A binder for this site on the DUF6984 domain-containing protein from Xanthomonas faces a mixed chemical problem. The surface spans a helix, strands and loops, with greasy side chains lying among acidic and basic ones. Covering the nonpolar parts releases water, but any charge buried along the way needs a partner.

Target sequence: MNAAERSRARLREVAAVISFNLNSSHLSMGFNMRPLHAFERSLIQKVADLIPGPAGVVLRYDVDNASAVDCSSDYSKVLFIIDGYEIPPYHGQCHFPVEIRALDSDGGELTVIIYSDSNGRLFELEVIRWDGKAVIDPRRDTLDFY

The starting design is a helical minibinder of 90 residues: MTELEAIVAVVIQYDGPRARYFLFSYIMDRLEAGVSPEEVAAEVVRVVKKHDREQRDIFLRKVRILKGRAERMGDERQLRALELIEEELR

Structure prediction before any mutation:
């Protein structure tokens, strides 16, 4: 992807953050629903354990009762659907207060973000690869939580 | 509103690595296009200075976080641009 293409894609994502609009891809949940991968489950469980009080308890419940929908061809975006729970209208980006670093299998630096919806419920996992390449296979032994 | 204006607004308004990534990737793209670190920093500073002191201080904190990453990763051109931004906003 050249710089002009990256700029247009970035502007689209920045605009989405500013506008707090629902992304229609979040509503395409039925085509590719799957169980959480062990990596996803263990990572979110760890985040839940690091969050004190009711918010951590709710996140632990959510990860145990969620299905995943892949929104990219790599590990970079996963939406969660919680059994019996209706996602509210979106009110902007919220995330759990734990930052996560990792290295990809080729050594590329990753940041993992766990997003919540406006009710504090598990909503999305996103992986940022800082050099702009596709996510390959994050190394579990390099996870670092802050 | 230009892309940079939108990025600066998002960095000021939102915490977290996604907002910091928007700024990082903007700088990366400008540097890859052959713009010098000095020129990129001037572009960013010009936009940030439209904001009040409290907002500029918030942005400066995010710049410092990105500097730490650039140092850790050995990203010399990104570090240079971020140092110049920090110097001008300090």
């Amino acid at each position: 992807m050249n710089a002009a293409e990256r700029s247009r894609a970035r502007l689209r994502e920045v605009a989405a953050v500013i506008s707090f609009n629902l992304n229609s891809s979040h509503l395409s949940m039925g085509f590719n629903m799957r169980p959480l991968h062990a990596f996803e489950r263990s990572l979110i469980q760890k985040v839940a354990d690091l969050i004190p009080g009711p918010a951590g308890v709710v996140l632990r419940y959510d990860v145990d009762n969620a299905s995943a929908v892949d929104c990219s061809s790599d590990y970079s975006k996963v939406l969660f659907i919680i059994d019996g729970y209706e996602i509210p209208p979106y009110h902007g980006q919220c995330h759990f207060p734990v930052e996560i670093r990792a290295l990809d299998s080729d050594g590329g630096e990753l940041t993992v973000i766990i997003y919540s919806d406006s009710n504090g419920r598990l909503f999305e996992l996103e992986v940022i690869r800082w050099d702009g390449k596709a996510v390959i296979d994050p190394r579990r032994d390099t996870l670092d939580f802050y | 509103m230009t892309e940079l204006e939108a990025i600066v607004a998002v960095v000021i308004q939102y915490d977290g690595p996604r907002a910091r990534y928007f700024l990082f990737s903007y700088i990366m793209d400008r540097l890859e296009a052959g713009v010098s670190p000095e020129e990129v920093a001037a572009e960013v500073v010009r936009v940030v200075k439209k904001h009040d002191r409290e907002q500029r201080d918030i942005f400066l904190r995010k710049v410092r976080i990105l500097k730490g990453r650039a140092e850790r990763m050995g990203d010399e051109r990104q570090l240079r641009a971020l140092e110049l931004i920090e110097e001008e906003l300090r």

All structures and binding effects here are computed predictions, with no experiment behind them. Each design makes replacements in the binder and is compared with the baseline, the best design up to that point.

## Design 1: positions 10 and 29

Q: What does V10G/D29E do to the starting design?

A: It is disfavored by the calculation. Originally, binder Val10 in helix 1 rests against target Ile18, and Asp29 in helix 2 forms salt bridges with target Arg6 and Arg10. The variant has no reliable pose to inspect. Glycine removes a nonpolar side chain and tends to loosen helices, while glutamate carries the charge farther out, so either could be responsible.

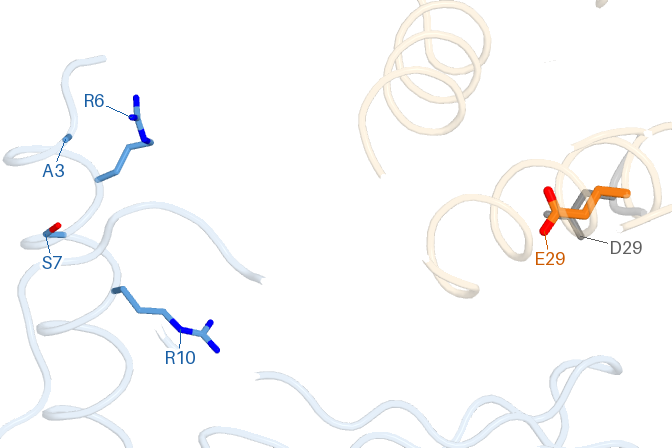
D29E near target Arg6 and Arg10, with the old side chain in gray, the new one in orange and target residues in blue. In every panel, a dashed line is a polar contact in that particular model; the description keeps to bonds found in a majority of the models.

## Design 2: positions 25 and 28

Q: How does S25Q/M28R, in helix 2, fare?

A: Predicted affinity is much higher, and this becomes the baseline. Binder Met28 only grazed target Trp130, whereas Arg28 hydrogen-bonds to its backbone and lies against target Asp131. A long, positive hydrogen-bond donor plausibly suits this acidic loop. Gln25 hydrogen-bonds to target Arg10, as serine did, and also packs against it.

Elsewhere, binder Val10 gains contact with target Val14, Met73 with target Trp130, and Arg69 hydrogen-bonds to target Thr111, although binder Arg72 loses its salt bridge to target Glu109. The two replacements share the credit.

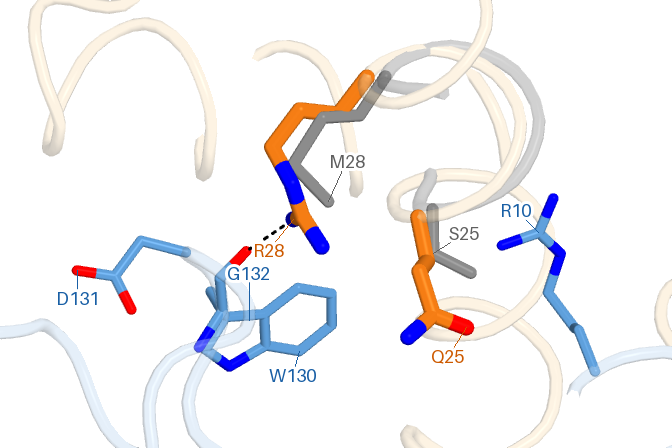
M28R and S25Q with target Arg10, Trp130 and Asp131.

## Design 3: positions 6 and 24

Q: What happens with A6T/F24L?

A: The pair is predicted to diminish binding sharply. In the baseline, binder Ala6 brushes target Leu11 and Val14, and Phe24 packs against target Trp130. The new complex cannot be placed with confidence. Leucine may be a poor substitute for a flat ring against tryptophan, though branched threonine could also strain helix 1.

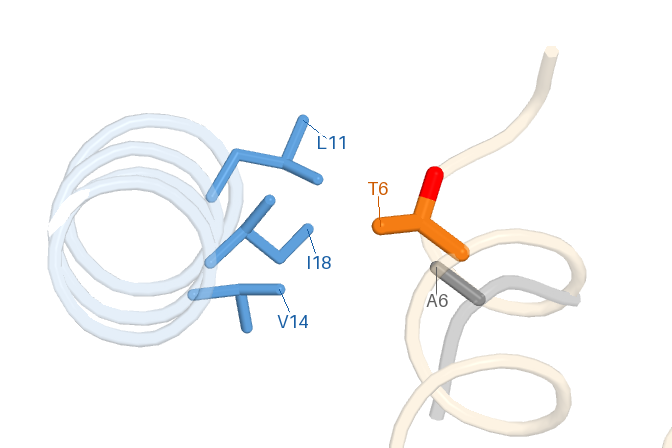
A6T beside target Leu11, Val14 and Ile18.

## Design 4: positions 7 and 20

Q: How does I7W/R20L compare with the baseline?

A: It is a far poorer predicted binder, with no dependable pose. Binder Ile7 sits at the fringe of target Arg10 and Val14, where tryptophan may be too bulky. Binder Arg20 forms a salt bridge with target Glu99, which uncharged leucine cannot reproduce.

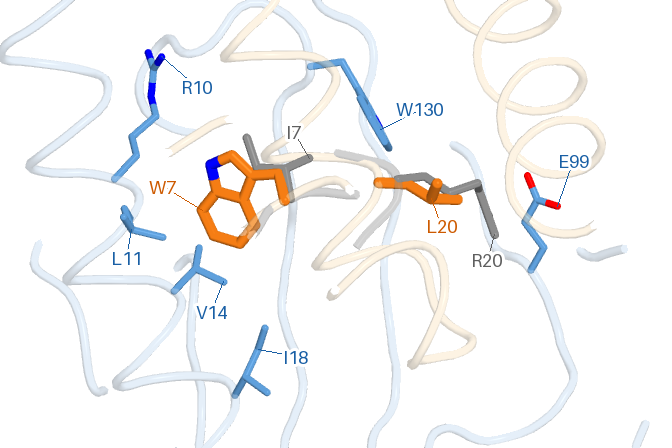
I7W and R20L with target Arg10, Val14, Glu99 and Trp130.

## Design 5: positions 7 and 30

Q: What is the effect of I7V/R30G?

A: The calculation favors it, and both replacements are carried forward. Binder Val7 still skims target Val14 but no longer reaches target Arg10. Position 30, in helix 2, has no lasting target contact as either residue. Binder Phe22 also loses its packing on target Arg10, and Gln25 its hydrogen bond there. These losses do not explain the gain.

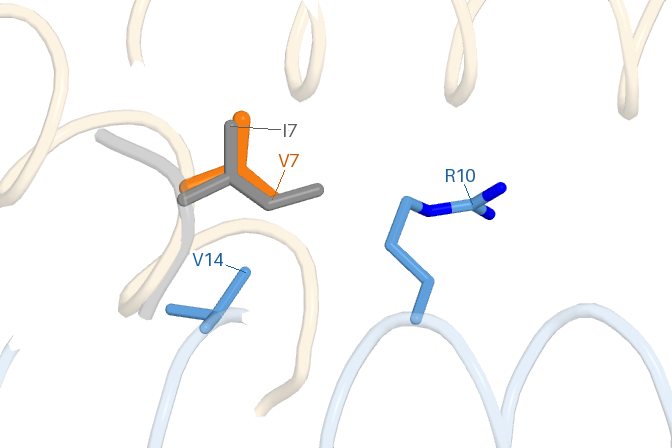
I7V next to target Arg10 and Val14.

## Design 6: positions 35 and 69

Q: Where does V35E/R69T lead?

A: It is predicted to boost binding and becomes the new baseline. Binder Arg69, in helix 4, touched target Arg101 and Trp130, formed a salt bridge with Glu109 and hydrogen-bonded to Thr111. Thr69 keeps only the Trp130 contact, while binder Arg72 recovers its salt bridge with target Glu109.

One reading is that the shorter residue eases a crowd of positive charges and frees the acid for Arg72. Loop position 35 stays clear of the target, though an indirect effect is possible.

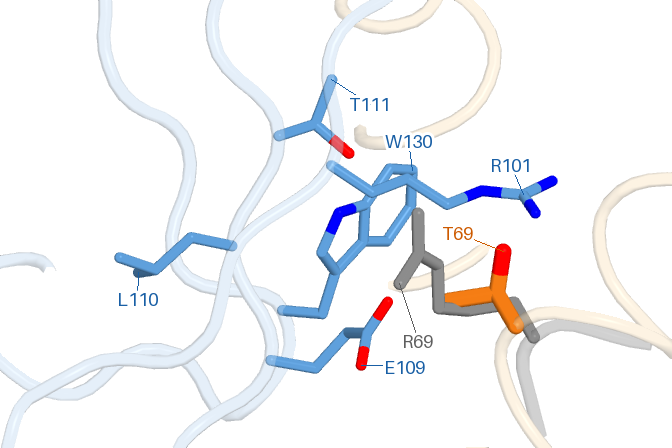
R69T among target Arg101, Glu109, Thr111 and Trp130.

## Design 7: positions 1 and 28

Q: What does M1H/R28K change?

A: Predicted affinity is lower. Binder Lys28 still lies against target Asp131 but loses arginine's hydrogen bond to the backbone of target Trp130, which binder Gln25 now picks up. Position 1 makes no steady contact before or after. Arginine's broad, flat tip therefore seems to offer something beyond positive charge.

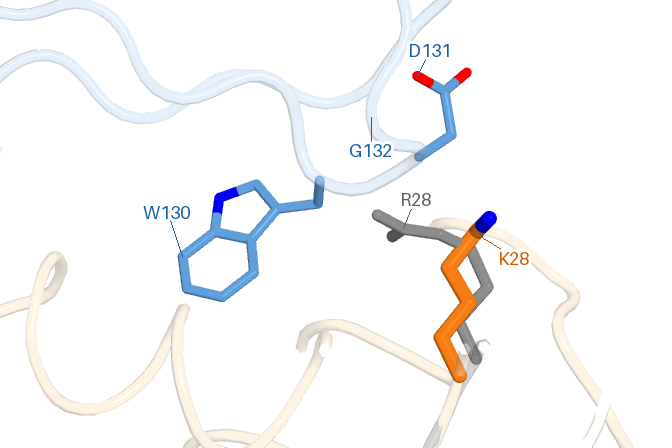
R28K beside target Trp130, Asp131 and Gly132.

## Design 8: positions 6 and 17

Q: How is A6M/P17S received?

A: It is a poorer predicted binder. Binder Met6 packs against target Leu11 and Val14, which alanine hardly reached. But Pro17, early in helix 2, sat on target Glu99, Thr111 and Ile113, and Ser17 touches Thr111 and Trp130 instead. The backbone hydrogen bond between binder Asp15 and target His95 also disappears. Proline's rigid ring may both cover the strand surface and hold the preceding loop in place.

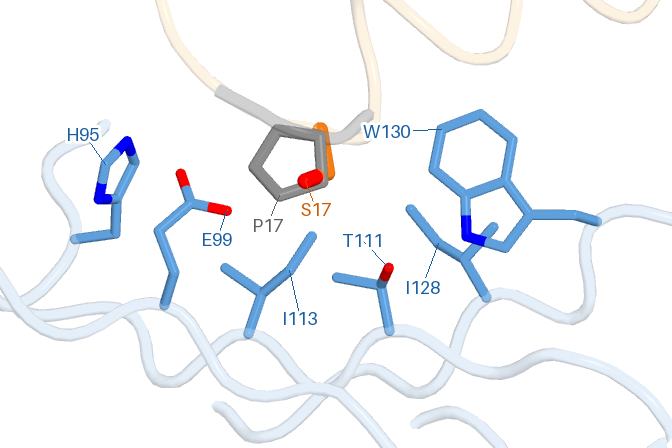
P17S with target His95, Glu99, Thr111, Ile113 and Trp130.

## Design 9: positions 24 and 72

Q: What comes of F24A/R72W?

A: The calculation strongly disfavors it and finds no convincing pose. Alanine removes the binder ring that meets target Trp130. Binder Arg72 sits close to the like charge of target Arg101, but it also pairs with target Glu109, and tryptophan cannot form that salt bridge. Either loss could matter.

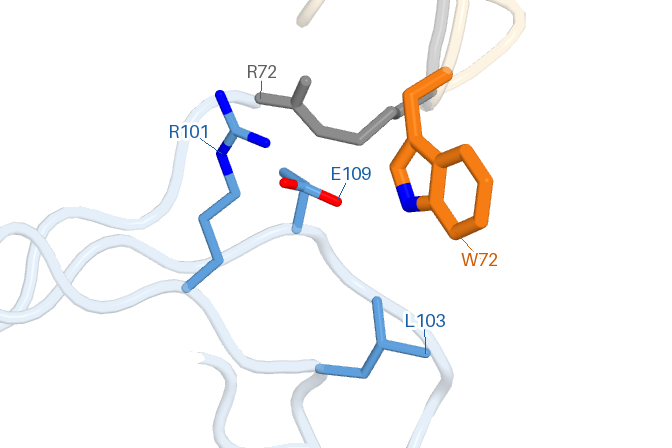
R72W near target Arg101 and Glu109, with the variant laid onto the earlier design's pose.

## Design 10: positions 18 and 21

Q: What if R18A/Y21R moves an arginine one turn along helix 2?

A: Predicted affinity falls steeply. Binder Arg18 paired with target Glu126 and lay on Ile128, whereas Ala18 makes only glancing contacts. Arg21 takes over the Glu126 salt bridge and, like the tyrosine before it, packs on target Ile128 and Trp130. Binder Pro17 also gains contact with Trp130.

The salt bridge survives, so that pairing alone is apparently not enough. The bulk at position 18, the aromatic ring at 21, or both may be needed.

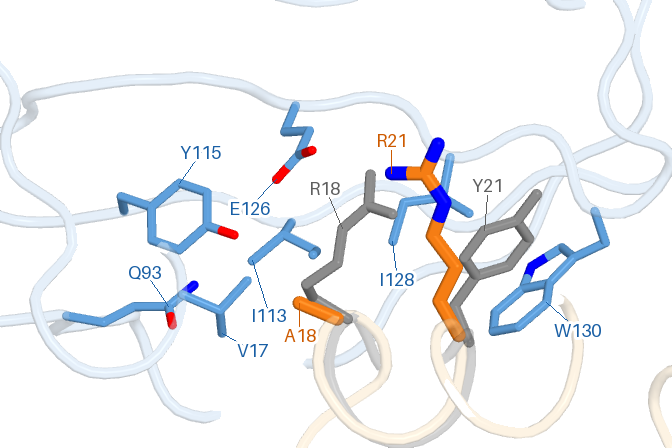
Y21R and R18A with target Glu126, Ile128 and Trp130.

## Design 11: positions 14 and 29

Q: What do the two asparagines of Y14N/D29N do?

A: Predicted affinity is about the same, and the baseline stays. Binder loop residue 14 loses its packing on target Ile18, and residue 29 its salt bridge to target Arg10. The contacts of binder Asp15 with target His95 and of Phe22 with target Glu13 go too. These interactions appear dispensable here, perhaps because water competes well for them at the rim.

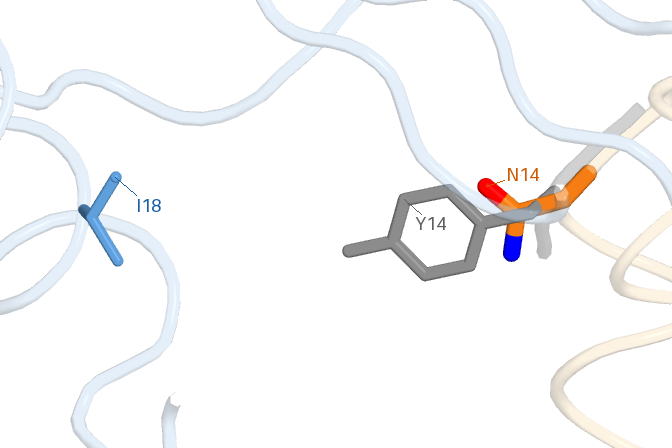
Y14N beside target Ile18.

## Design 12: positions 14 and 35

Q: How about Y14H/E35V?

A: The calculation shows little preference, so the baseline is kept. Binder His14 only brushes target Val17 and Ile18, again suggesting that tyrosine is optional. Position 35 returns to valine and remains away from the target. That hints that R69T drove the gain in design 6, although neither replacement is tested alone.

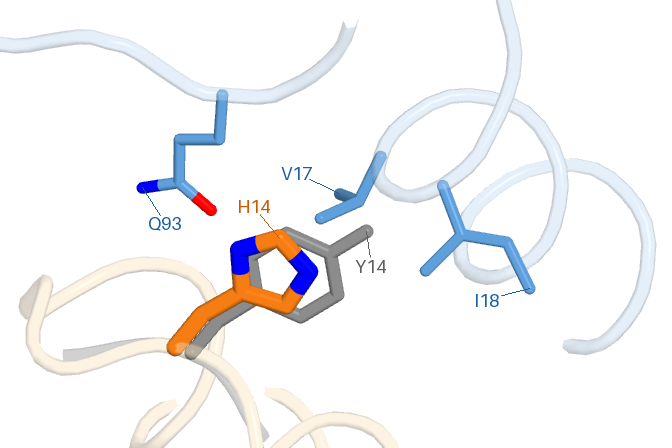
Y14H near target Val17, Ile18 and Gln93.

## Design 13: positions 18 and 28

Q: What follows from R18N/R28E?

A: This is a much poorer predicted binder, and its placement is unresolved. Asparagine is neutral and probably too short to follow binder Arg18 across target Ile128 to Glu126. Glutamate at 28 cannot donate arginine's hydrogen bond to the target Trp130 backbone, and would bring negative charge toward target Asp131.

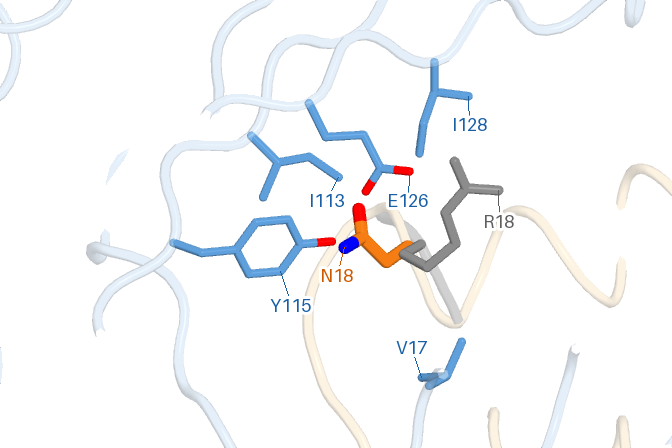
R18N near target Glu126 and Ile128, with the variant laid onto the earlier design's pose.

## Design 14: positions 15 and 20

Q: How does D15R/R20K perform?

A: It is predicted to diminish binding greatly. Binder Asp15 had a backbone hydrogen bond with target His95, while Arg15 finds no steady partner. Lys20 loses the salt bridge to target Glu99 and only skims that residue and Trp130.

Design 11 shed the His95 bond with little predicted effect, which points toward Arg20 as the costlier loss. An extra positive charge in the binder's loop could also be disruptive.

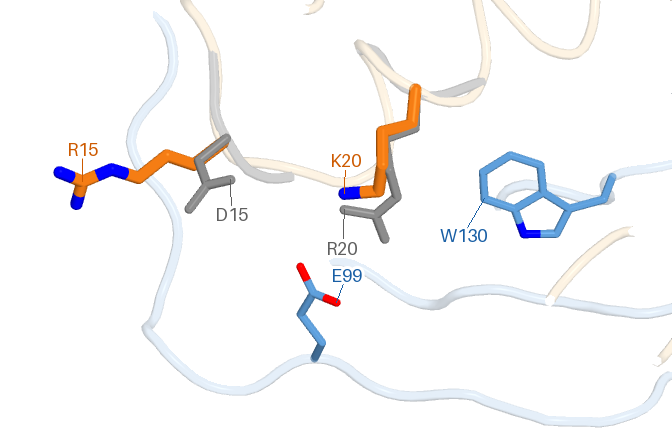
R20K and D15R with target Glu99 and Trp130, the old binder laid onto the new pose.

## Design 15: positions 20 and 24

Q: What is the outcome of R20H/F24M?

A: Predicted affinity is far lower, and no trustworthy complex emerges. Histidine is shorter than binder Arg20 and mostly neutral, making it an unlikely salt-bridge partner for target Glu99. Methionine keeps position 24 greasy, but presents a flexible chain to target Trp130 where there was a rigid ring.

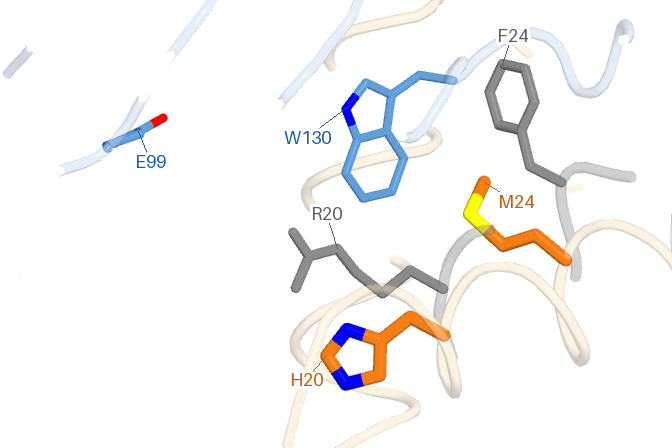
F24M and R20H with target Glu99 and Trp130.

## Design 16: positions 18 and 21

Q: What does the nonpolar pair R18I/Y21M bring?

A: It is heavily disfavored by the calculation, which cannot settle on a pose. Both new side chains might seem suited to target Ile128. However, Ile18 leaves target Glu126 without its binder partner, and Met21 removes the ring that spanned target Ile128 and Trp130. Hydrophobicity alone does not appear sufficient.

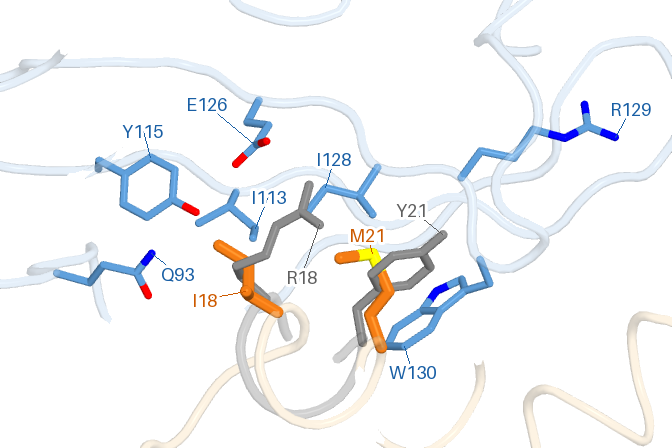
R18I and Y21M with target Glu126, Ile128 and Trp130.

## Design 17: positions 24 and 69

Q: How does F24V/T69E turn out?

A: Binding is predicted to be much weaker, and the docking is uncertain. In the baseline, both binder residues touch target Trp130. Valine offers far less surface than phenylalanine, and Glu69 would put an acid near target Glu99 and Glu109, a cost that nearby Arg101 might not offset.

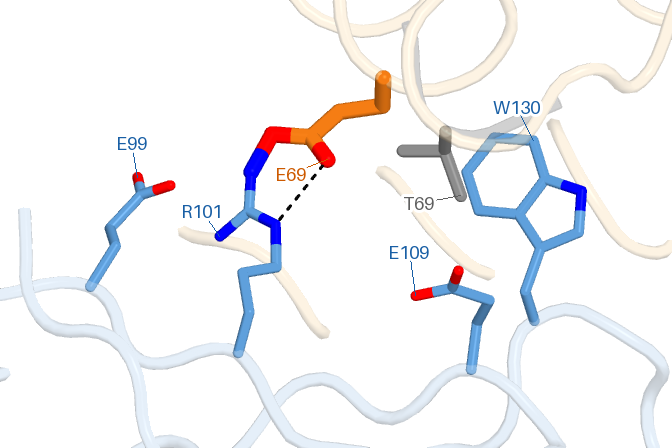
T69E among target Glu99, Arg101, Glu109 and Trp130.

## Design 18: positions 16 and 66

Q: What does G16Q/L66A do?

A: The calculation disfavors it. Binder Gly16, in the loop, hardly met target His95, while Gln16 packs against it and hydrogen-bonds to target Tyr115. In helix 4, though, Ala66 loses leucine's contact with target Trp130, and binder Arg28 slips off target Asp131. Uncovering the tryptophan may outweigh the new polar contact, or the loop may need glycine's flexibility.

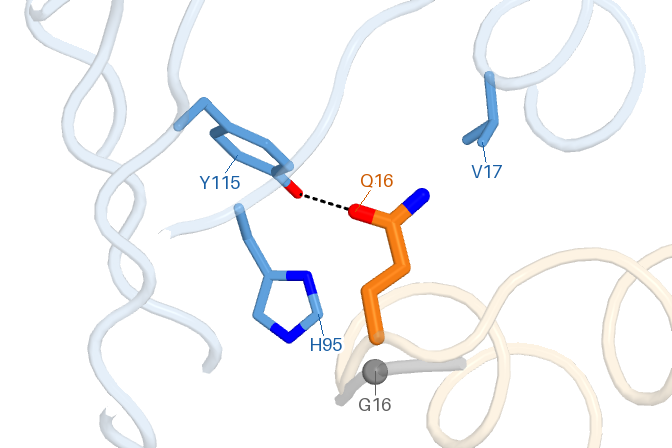
G16Q with target Val17, His95 and Tyr115.

## Design 19: positions 24 and 72

Q: What is the result of F24M/R72S?

A: Predicted affinity drops a long way, again without a credible pose. Serine would remove the repulsion between binder Arg72 and target Arg101, but also the salt bridge to target Glu109. Met24 once more takes the aromatic partner from target Trp130. Every design that replaces Phe24 fares badly, though always alongside another replacement.

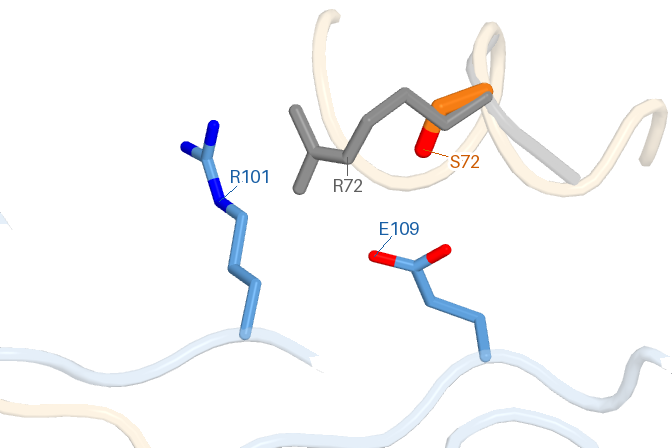
R72S near target Arg101 and Glu109, with the variant laid onto the earlier design's pose.

## What this target wants

The best design overall is design 6, which carries I7V/S25Q/M28R/R30G/V35E/R69T. It is a far better predicted binder than the start, and its interface is modelled with confidence.

Final sequence: MTELEAVVAVVIQYDGPRARYFLFQYIRDGLEAGESPEEVAAEVVRVVKKHDREQRDIFLRKVRILKGTAERMGDERQLRALELIEEELR

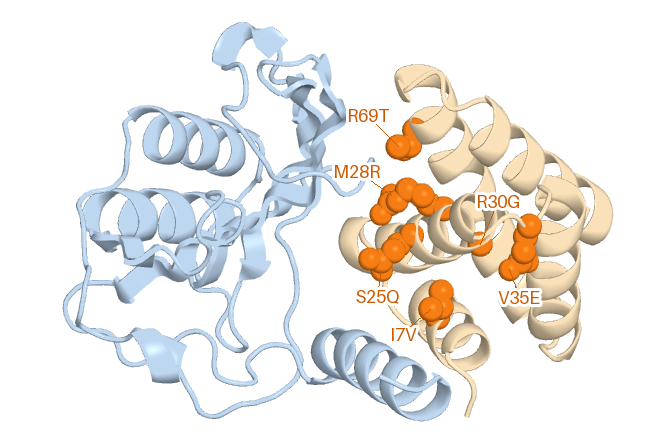
The final complex, with the target in pale blue, the binder in pale orange and side chains that differ from the start as orange spheres.

The predictions favor a binder that surrounds target Trp130, with aromatic rings at binder positions 21 and 24, supported by Leu66, Thr69 and Met73. Binder Pro17 covers the neighboring target Thr111 and Ile113. On the target's helix, binder Val10 and Phe22 supply nonpolar contact, although Phe22 is never varied.

Around that center, the predictions favor arginines: binder 18 for target Glu126, 20 for Glu99, 72 for Glu109, and 28 for the Trp130 backbone and Asp131. Position 69 appears to suit a small, neutral residue, while 14, 29 and 35 tolerate some change. Because replacements come in pairs, these individual preferences remain inferences.

The changes to avoid, by these calculations, are trading the rings at 21 and 24 for nonaromatic side chains, removing the four arginines, swapping in lysine at 20 or 28, and placing acids beside the target's own.